The target was the C-terminal domain-containing protein of the transcriptional coactivator p15 (PC4) type from Bacteria. Its site was a patch of beta strands with two neighboring loops, and the binder was a 123-residue nanobody.

Target sequence: MTKVNYEIVKHIGVLSESKTGWTKEINLVSWNNRDPKYDIRDWAPEHEKMGKGITLSKEEVQILIDILNENKPE

Starting nanobody: EVQLVESGGGLVQPGGSLRLSCAASGFDFTLYAMSWVRQAPGKGLEWVAVISILGKRTDYVDSVKGRFTISRDNAKKSLYLQMNSLRAEDTAVYYCARNRGPNSFRSGDIDVRGQGTLVTVSS

Predicted complex (target, then binder):
Amino acid sequence: MTKVNYEIVKHIGVLSESKTGWTKEINLVSWNNRDPKYDIRDWAPEHEKMGKGITLSKEEVQILIDILNENKPE
Amino acid sequence: EVQLVESGGGLVQPGGSLRLSCAASGFDFTLYAMSWVRQAPGKGLEWVAVISILGKRTDYVDSVKGRFTISRDNAKKSLYLQMNSLRAEDTAVYYCARNRGPNSFRSGDIDVRGQGTLVTVSS
Repeated sequence: MTKVNYEIVKHIGVLSESKTGWTKEINLVSWNNRDPKYDIRDWAPEHEKMGKGITLSKEEVQILIDILNENKPE
Repeated sequence: EVQLVESGGGLVQPGGSLRLSCAASGFDFTLYAMSWVRQAPGKGLEWVAVISILGKRTDYVDSVKGRFTISRDNAKKSLYLQMNSLRAEDTAVYYCARNRGPNSFRSGDIDVRGQGTLVTVSS
């Protein structure tokens, strides 16, 4: 099983934190030295371990922005 | 330019209280854990407290636990230290500090600090 290399190229924001130090974050991440994509993912303290997440292209994020602007939480 | 500007220091009697404030600018405050550090006359820099990005985790040096409370307001880009039950040993210049980041909670791992605000605890 080949290990996935990654680099957080830009830290964008923290959406939530737990008492144990896990965070849900949005970042720009380069997977296997490829062009960075947006990534929403849980992270262990100090980014020691990746949790569950989803990767989005720039185009998908633009569409998401438009959708959420029309559907803001109450 | 990254700036951290402390305020709220002053002269107070033992047992008294002070609240320190720090205004942050020139960086994304919401990406960094923040700390208070202090320097007593003739002494080195001592880490005092740290708060995580959303405030869910805090930690303190043992000598201030139960007396000091660190807090932050991300909308105002501000960090606070409520100091209660002050003792002569708390006399120091207090510095607002940014943890080396982003998103590092380690005590004492500081990359930027302000000019400081003097707290004097004396009768």

On the target, the strands supplied H11 through S18, G21, T23, E25 and N27, and the loops supplied K19, T20 and A44 through H47. The starting nanobody placed CDR1 against target H11 and G13, CDR2 along the stretch from V14 to G21, and CDR3 against H11, E25 and E46. Numbering is sequential along each chain and follows no antibody scheme.

All structures and outcomes were computed rather than measured, so every effect on binding is a prediction. Each step was made from, and compared with, the best design so far, called the parent.

## Step 1

L31->Y, in CDR1, was predicted to be harmful and was dropped. The leucine had rested against target H11 and G13. Tyrosine brought a larger, stiffer side chain with a polar tip, but the variant could not be placed reliably on the target, so its contacts offered no explanation.

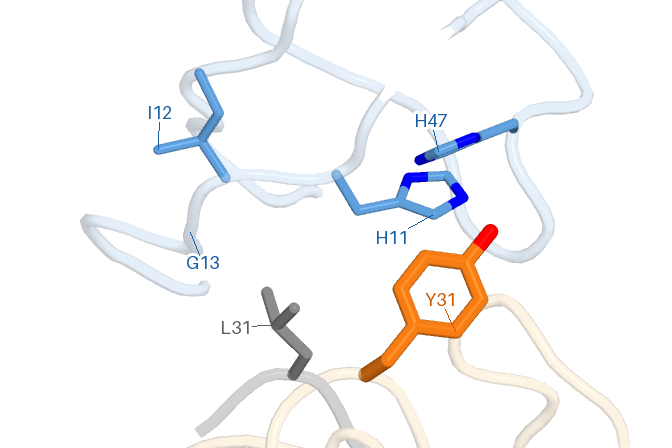
Binder edit L31->Y is shown with the old side chain in gray, the new one in orange, and target H11, I12, G13 and H47 in blue. Throughout, dashed lines are the polar contacts of just the one model drawn; the discussion ignores those that don't recur across predictions.

## Step 2

L31->F, S52->A and L54->I together were strongly disfavored by the calculation. In the parent, L31 touched target H11 and G13, S52 hydrogen-bonded to target E17, and L54 lay across target V14, S16 and E17. No dependable binding mode emerged. Alanine lacks serine's hydroxyl, which suggested one cost, but the effects of the three edits could not be separated.

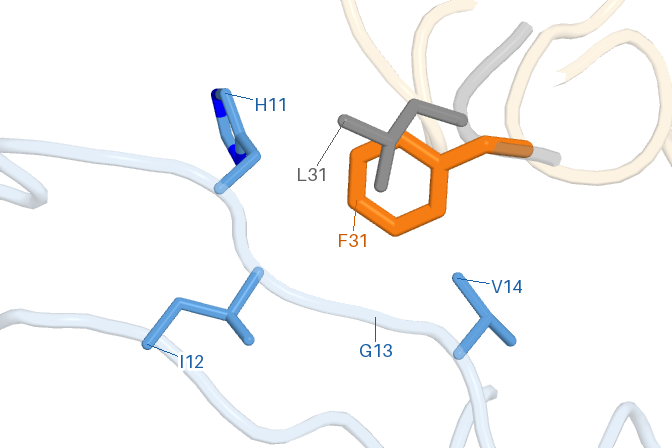
Binder edit L31->F is shown beside target H11, I12, G13 and V14.

## Step 3

On its own, L31->F underperformed in silico. Leucine's contacts with target H11 and G13 gave way to an uncertain placement of the nanobody. Since phenylalanine and tyrosine both fell short in this parent, the hydroxyl was probably not the whole problem in step 1.

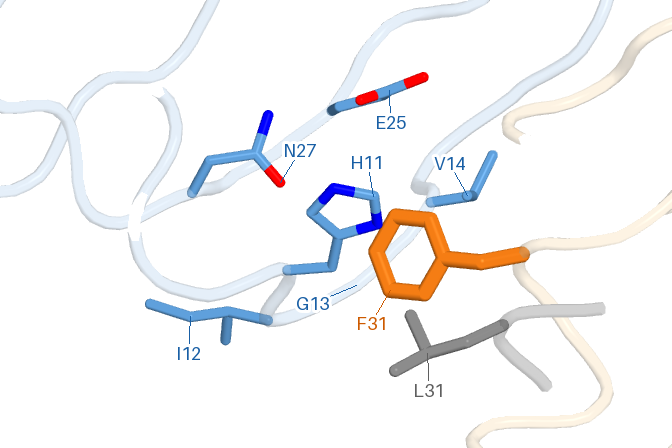
Binder edit L31->F is shown with target H11 through V14, E25 and N27.

## Step 4

I53->W, in CDR2, was predicted to be very harmful. The isoleucine had packed against target V14 while its backbone hydrogen-bonded to target E17. The much larger indole may have been hard to fit so near the strand, although the modeled complex was too uncertain to confirm this.

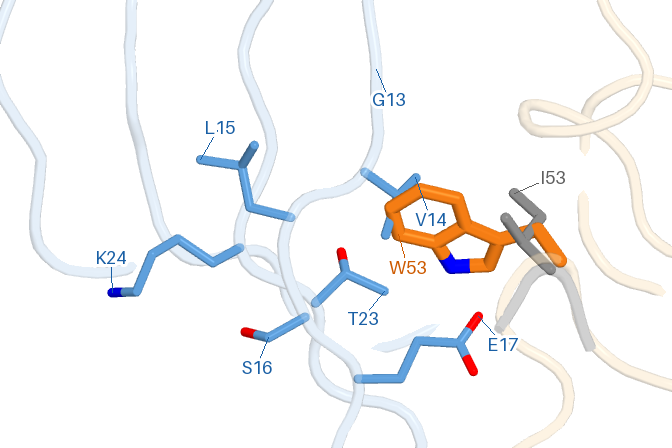
Binder edit I53->W, with the variant laid onto the parent's pose, is shown near target G13 through E17, T23 and K24.

## Step 5

The calculation strongly disfavored S52->P. Serine had made a hydrogen bond to target E17, and the variant found no convincing position on the target. Proline cannot donate a hydrogen bond and also restricts the backbone, so either a lost bond or a distorted CDR2 could have been responsible.

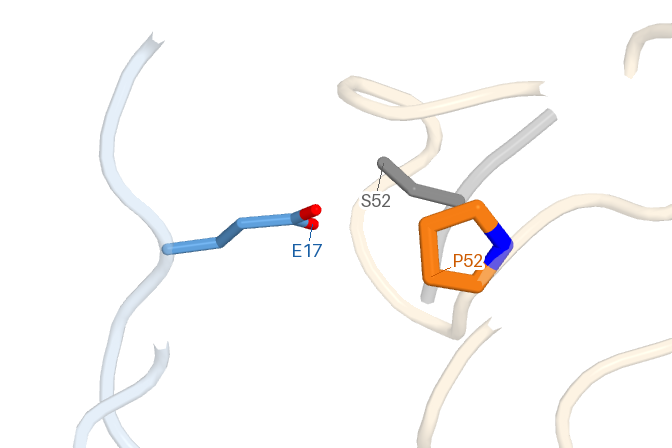
Binder edit S52->P is shown next to target E17.

## Step 6

The combination of L31->Q, I53->F and S104->T underperformed by a wide margin in silico. It altered a contact in every CDR: binder L31 with target H11 and G13, I53 with target V14 and E17, and the hydrogen bond from S104 to target E46. Without a trustworthy model of the new interface, no single edit could be blamed.

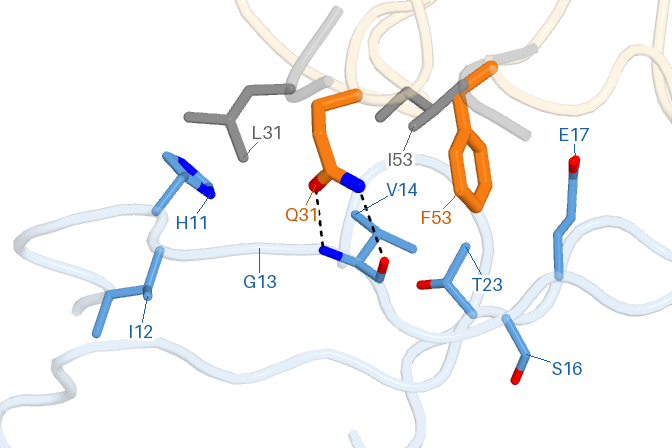
Binder edits I53->F and L31->Q are shown with target H11 through V14, S16, E17 and T23.

## Step 7

I53->V, L54->R and P102->M were jointly predicted to be very harmful. Binder I53 and L54 had both covered target V14, and P102 had leaned on target H11. Shortening one aliphatic side chain and charging its neighbor might have thinned the nonpolar cover over V14, but the variant's contacts could not be established.

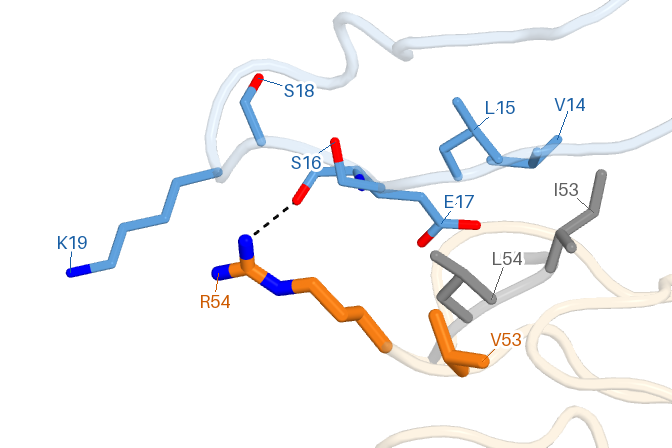
Binder edits L54->R and I53->V are shown along target V14 through K19.

## Step 8

Together, L31->Y, K56->T and G101->L were predicted to be harmless, though no improvement, so the parent stayed. Binder Y31 touched target H11 and V14 in place of H11 and G13. T56 hydrogen-bonded to target E17, where lysine had offered packing and a backbone bond, and L101 reached target E46, whereas glycine had made no steady contact.

Binder S104 also gained packing on E46, but F105 lost its backbone bond to that glutamate, and the negatively charged binder D109 came close to it. Gains and losses may have canceled. L31->Y had been disfavored alone, so its companions apparently compensated for it.

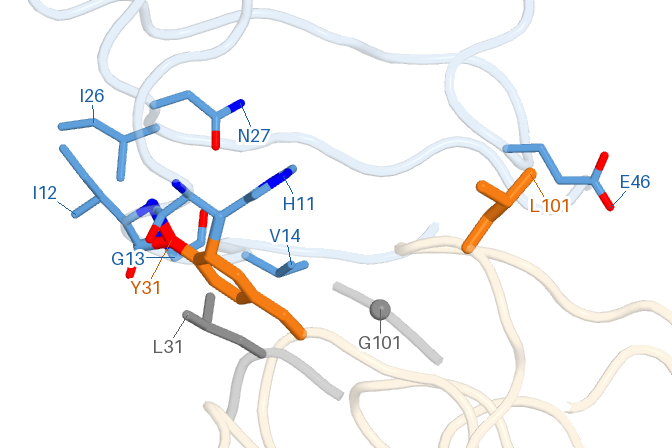
Binder edits L31->Y and G101->L are shown with target H11 through V14, I26, N27 and E46.

## Step 9

L54->I alone was heavily disfavored by the calculation. Leucine had spanned target V14, S16 and E17 and made a backbone hydrogen bond to E17, while the isomer yielded no reliable complex. Isoleucine is similarly hydrophobic but branches closer to the backbone, which suggested that shape mattered here. This edit could have accounted for the large loss in step 2.

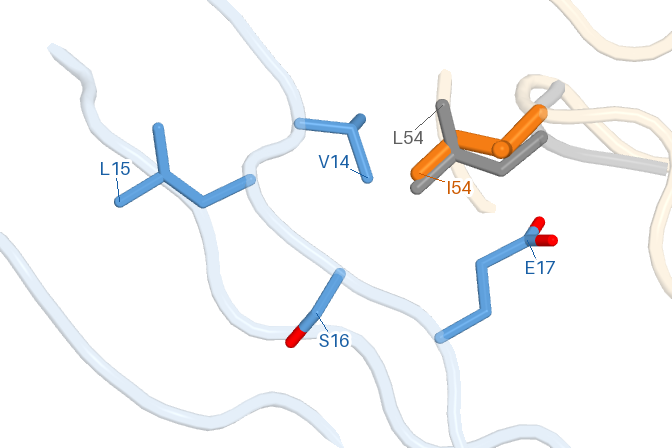
Binder edit L54->I is shown against target V14, L15, S16 and E17.

## Step 10

With I53->L, R57->Q and S104->T, the nanobody greatly underperformed in silico. In the parent, I53 met target V14 and E17, R57 stretched along target K19, T20 and G21, and S104 bonded to target E46. The substitutions were chemically modest, yet the variant's placement was unresolved and the cause remained open.

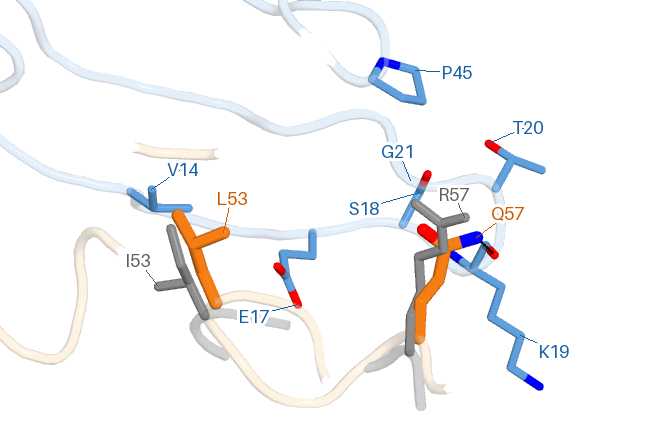
Binder edits R57->Q and I53->L are shown with target V14, E17 through G21 and P45.

## Step 11

K56->Y, R57->Y and P102->T were predicted to be very harmful as a set. Binder K56 had contacted target E17, R57 the turn from target K19 to G21, and P102 target H11. Two adjacent rings may have followed that turn less readily than flexible side chains, but there was no credible pose with which to test the idea or exclude the CDR3 edit.

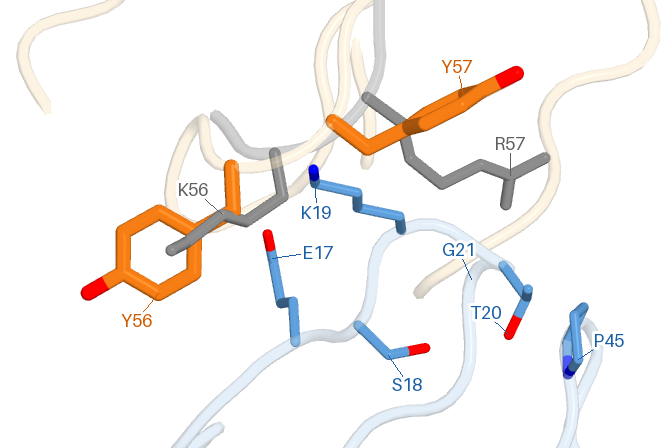
Binder edits R57->Y and K56->Y are shown near target E17 through G21 and P45.

## Step 12

K56->V outperformed the parent in silico and was carried forward. Valine kept the backbone hydrogen bond and the packing with target E17, and added packing against target K19. In CDR3, binder R106 gained a salt bridge to target E48.

A small nonpolar side chain can lie against the hydrocarbon stem of a lysine without bringing a second positive charge near it. That plausibly suited target K19, though the new salt bridge may also have contributed.

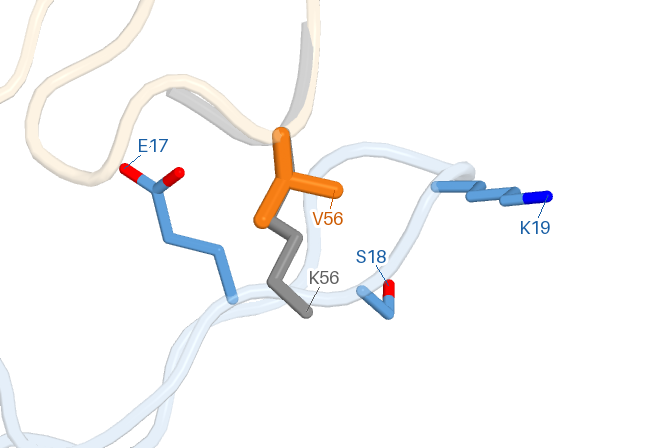
Binder edit K56->V is shown beside target E17, S18 and K19.

## Step 13

L31->F, now made on the V56 parent, was strongly disfavored by the calculation. Leucine had touched only target H11 in this parent, while the ring spread over H11, I12, G13 and V14. Binder N103 gained a hydrogen bond to the backbone of target G21, and S104 gained packing on target E46.

However, binder I53 lost its backbone bond to target E17, and N103 lost its bonds to target E25 and H47. The ring seemed to be accommodated at the expense of polar contacts in the other two loops.

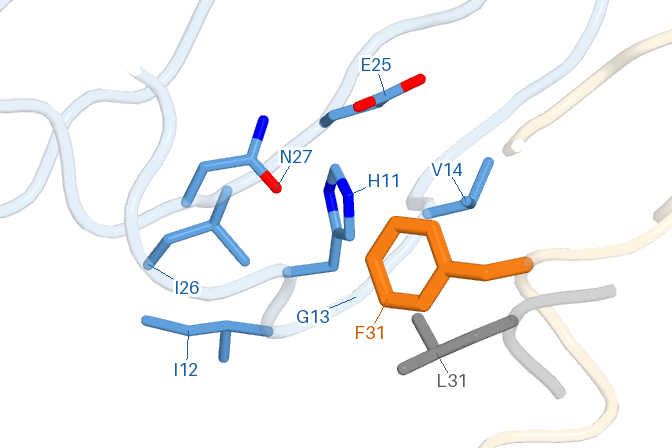
Binder edit L31->F is shown with target H11 through V14 and E25 through N27.

## Step 14

L31->F, I53->L and P102->L together were predicted to be very helpful, and this variant became the parent. Binder F31 extended leucine's contact with target H11 to I12, G13, V14 and E25. L53 only grazed target V14, E17 and T23, giving up isoleucine's packing and backbone bond, and L102 sat on target H11 as proline had.

More of CDR1 engaged, with binder D28 meeting target H11 and T30 meeting target V14. Binder N103 traded its bond to target E25 for one to the G21 backbone, and R57 let go of target T20 and G21.

Only the two leucines distinguished this variant from step 13, so one or both made the difference. They may have let the ring and its loop settle onto the strands, but neither was tested separately.

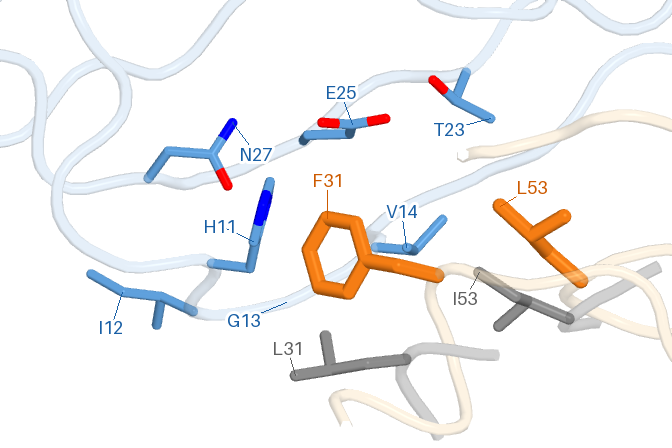
Binder edits L31->F and I53->L are shown with target H11 through V14, T23, E25 and N27.

## Step 15

D28->P was neither favored nor disfavored by the calculation and was not kept. Proline packed against target H11 as aspartate had, while binder R57 lost its contact with target K19. The H11 contact apparently did not depend on a negative charge at binder position 28.

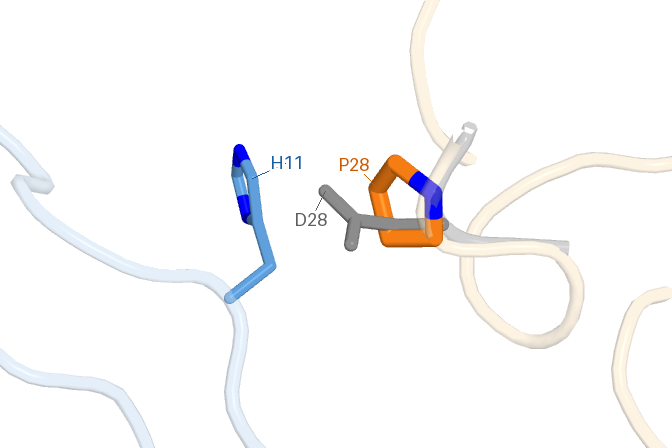
Binder edit D28->P is shown next to target H11.

## Step 16

L53->V, G55->F and R57->G, all in CDR2, underperformed severely in silico. Binder L53 and G55 had only brushed the target, and R57 had rested on target K19. The variant could not be positioned with confidence. So few contacts hardly explained so large a loss, although removing one glycine and adding another could have reshaped the loop.

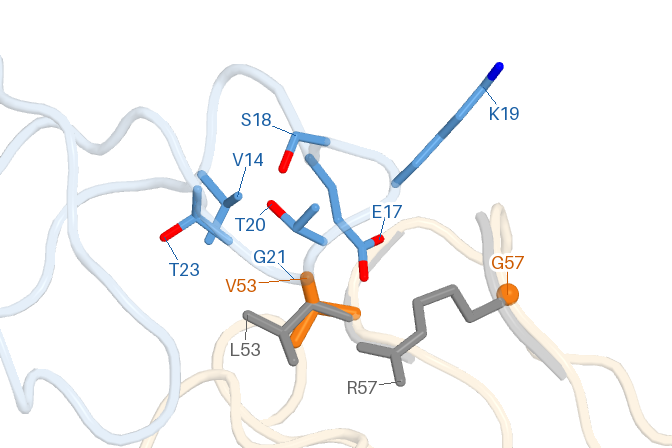
Binder edits L53->V and R57->G are shown with target V14, E17 through G21 and T23.

## Step 17

G101->R, in CDR3, was predicted to be harmful. Glycine had no lasting contact with the target, whereas arginine packed against target E46 and formed a salt bridge with it. These gains did not explain the outcome. Binder R106 already paired with that glutamate, so a second cation may have added too little to pay for its bulk and desolvation.

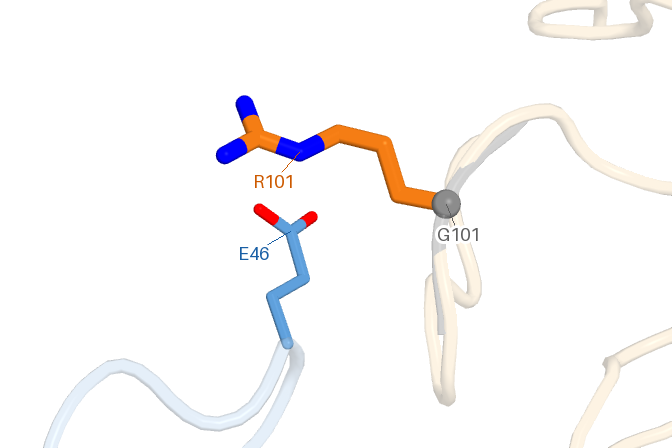
Binder edit G101->R is shown beside target E46.

## Step 18

The reversion F31->L was strongly disfavored by the calculation. Leucine touched only target H11 and G13, losing the ring's contacts with I12, V14 and E25. Binder D28 and T30 came off the target and N103 lost its bond to the target G21 backbone, although R57 regained contact with G21.

This isolated the value of phenylalanine in this parent. The residue that had been disfavored in steps 3 and 13 was important once L53 and L102 were present.

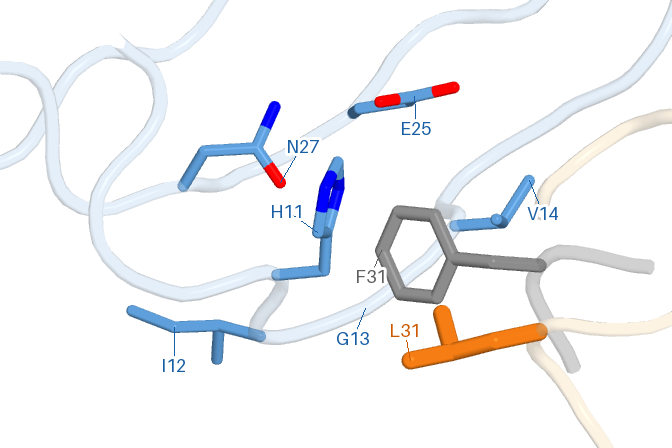
Binder edit F31->L is shown with target H11 through V14, E25 and N27.

## Step 19

L53->P was predicted to be very harmful. Leucine's light contacts with target V14, E17 and T23 shrank to a glancing one with E17. Meanwhile, binder L102 gained a backbone-to-backbone hydrogen bond with target E46 and packing on H47. The contacts did not account for the size of the loss, which may have come from proline's constraint on the CDR2 backbone.

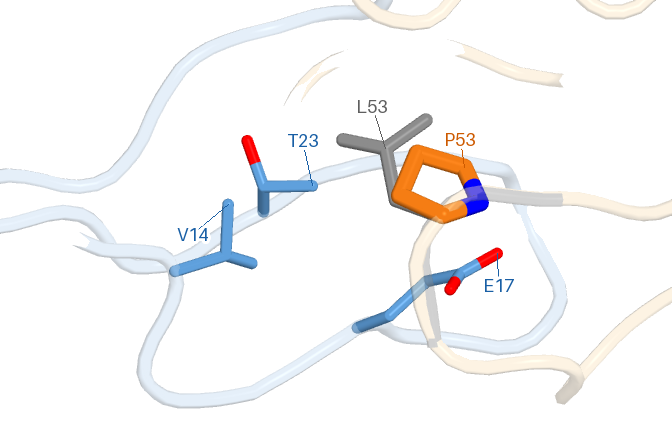
Binder edit L53->P is shown near target V14, E17 and T23.

## The resulting design

The best design was that of step 14, carrying L31->F, I53->L, K56->V and P102->L. It far outperformed the starting nanobody in silico, and its interface was predicted with moderate confidence.

Final nanobody: EVQLVESGGGLVQPGGSLRLSCAASGFDFTFYAMSWVRQAPGKGLEWVAVISLLGVRTDYVDSVKGRFTISRDNAKKSLYLQMNSLRAEDTAVYYCARNRGLNSFRSGDIDVRGQGTLVTVSS

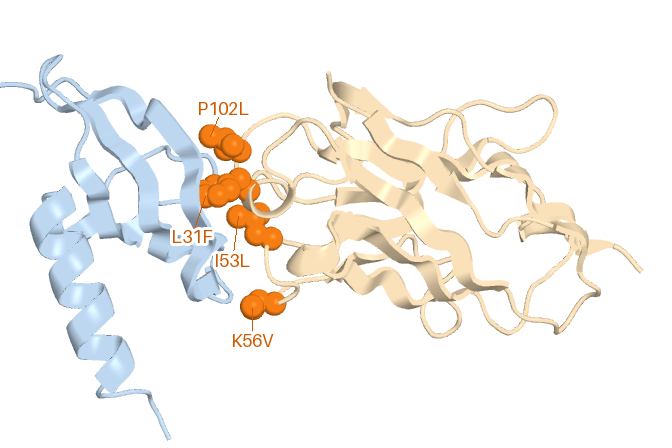
The whole final complex is shown with the target in pale blue, the binder in pale orange, and the side chains that differ from the start as orange spheres.

## What the target wanted

Over target H11 through V14 and E25, the predictions favored a broad nonpolar contact from binder F31, flanked by D28, T30 and L102. The ring was favored only in the company of L53 and L102, so the three were best treated as a unit. Binder position 28 tolerated proline as well as aspartate.

Along target V14 through K19, they favored a hydroxyl at binder position 52 to bond with target E17, leucine at 54 for packing beside its backbone bond, and a small nonpolar valine at 56, which joined R57 against target K19. Target E46 was held by the backbone of binder N103, a hydrogen bond from S104 and a salt bridge from R106, though none of these three was edited alone.

The predictions argued against proline at binder positions 52 or 53, tryptophan at 53, isoleucine at 54, and an extra arginine at 101. More contacts did not reliably mean better predicted binding, and a larger side chain was best judged by what the neighboring loops gained or lost with it.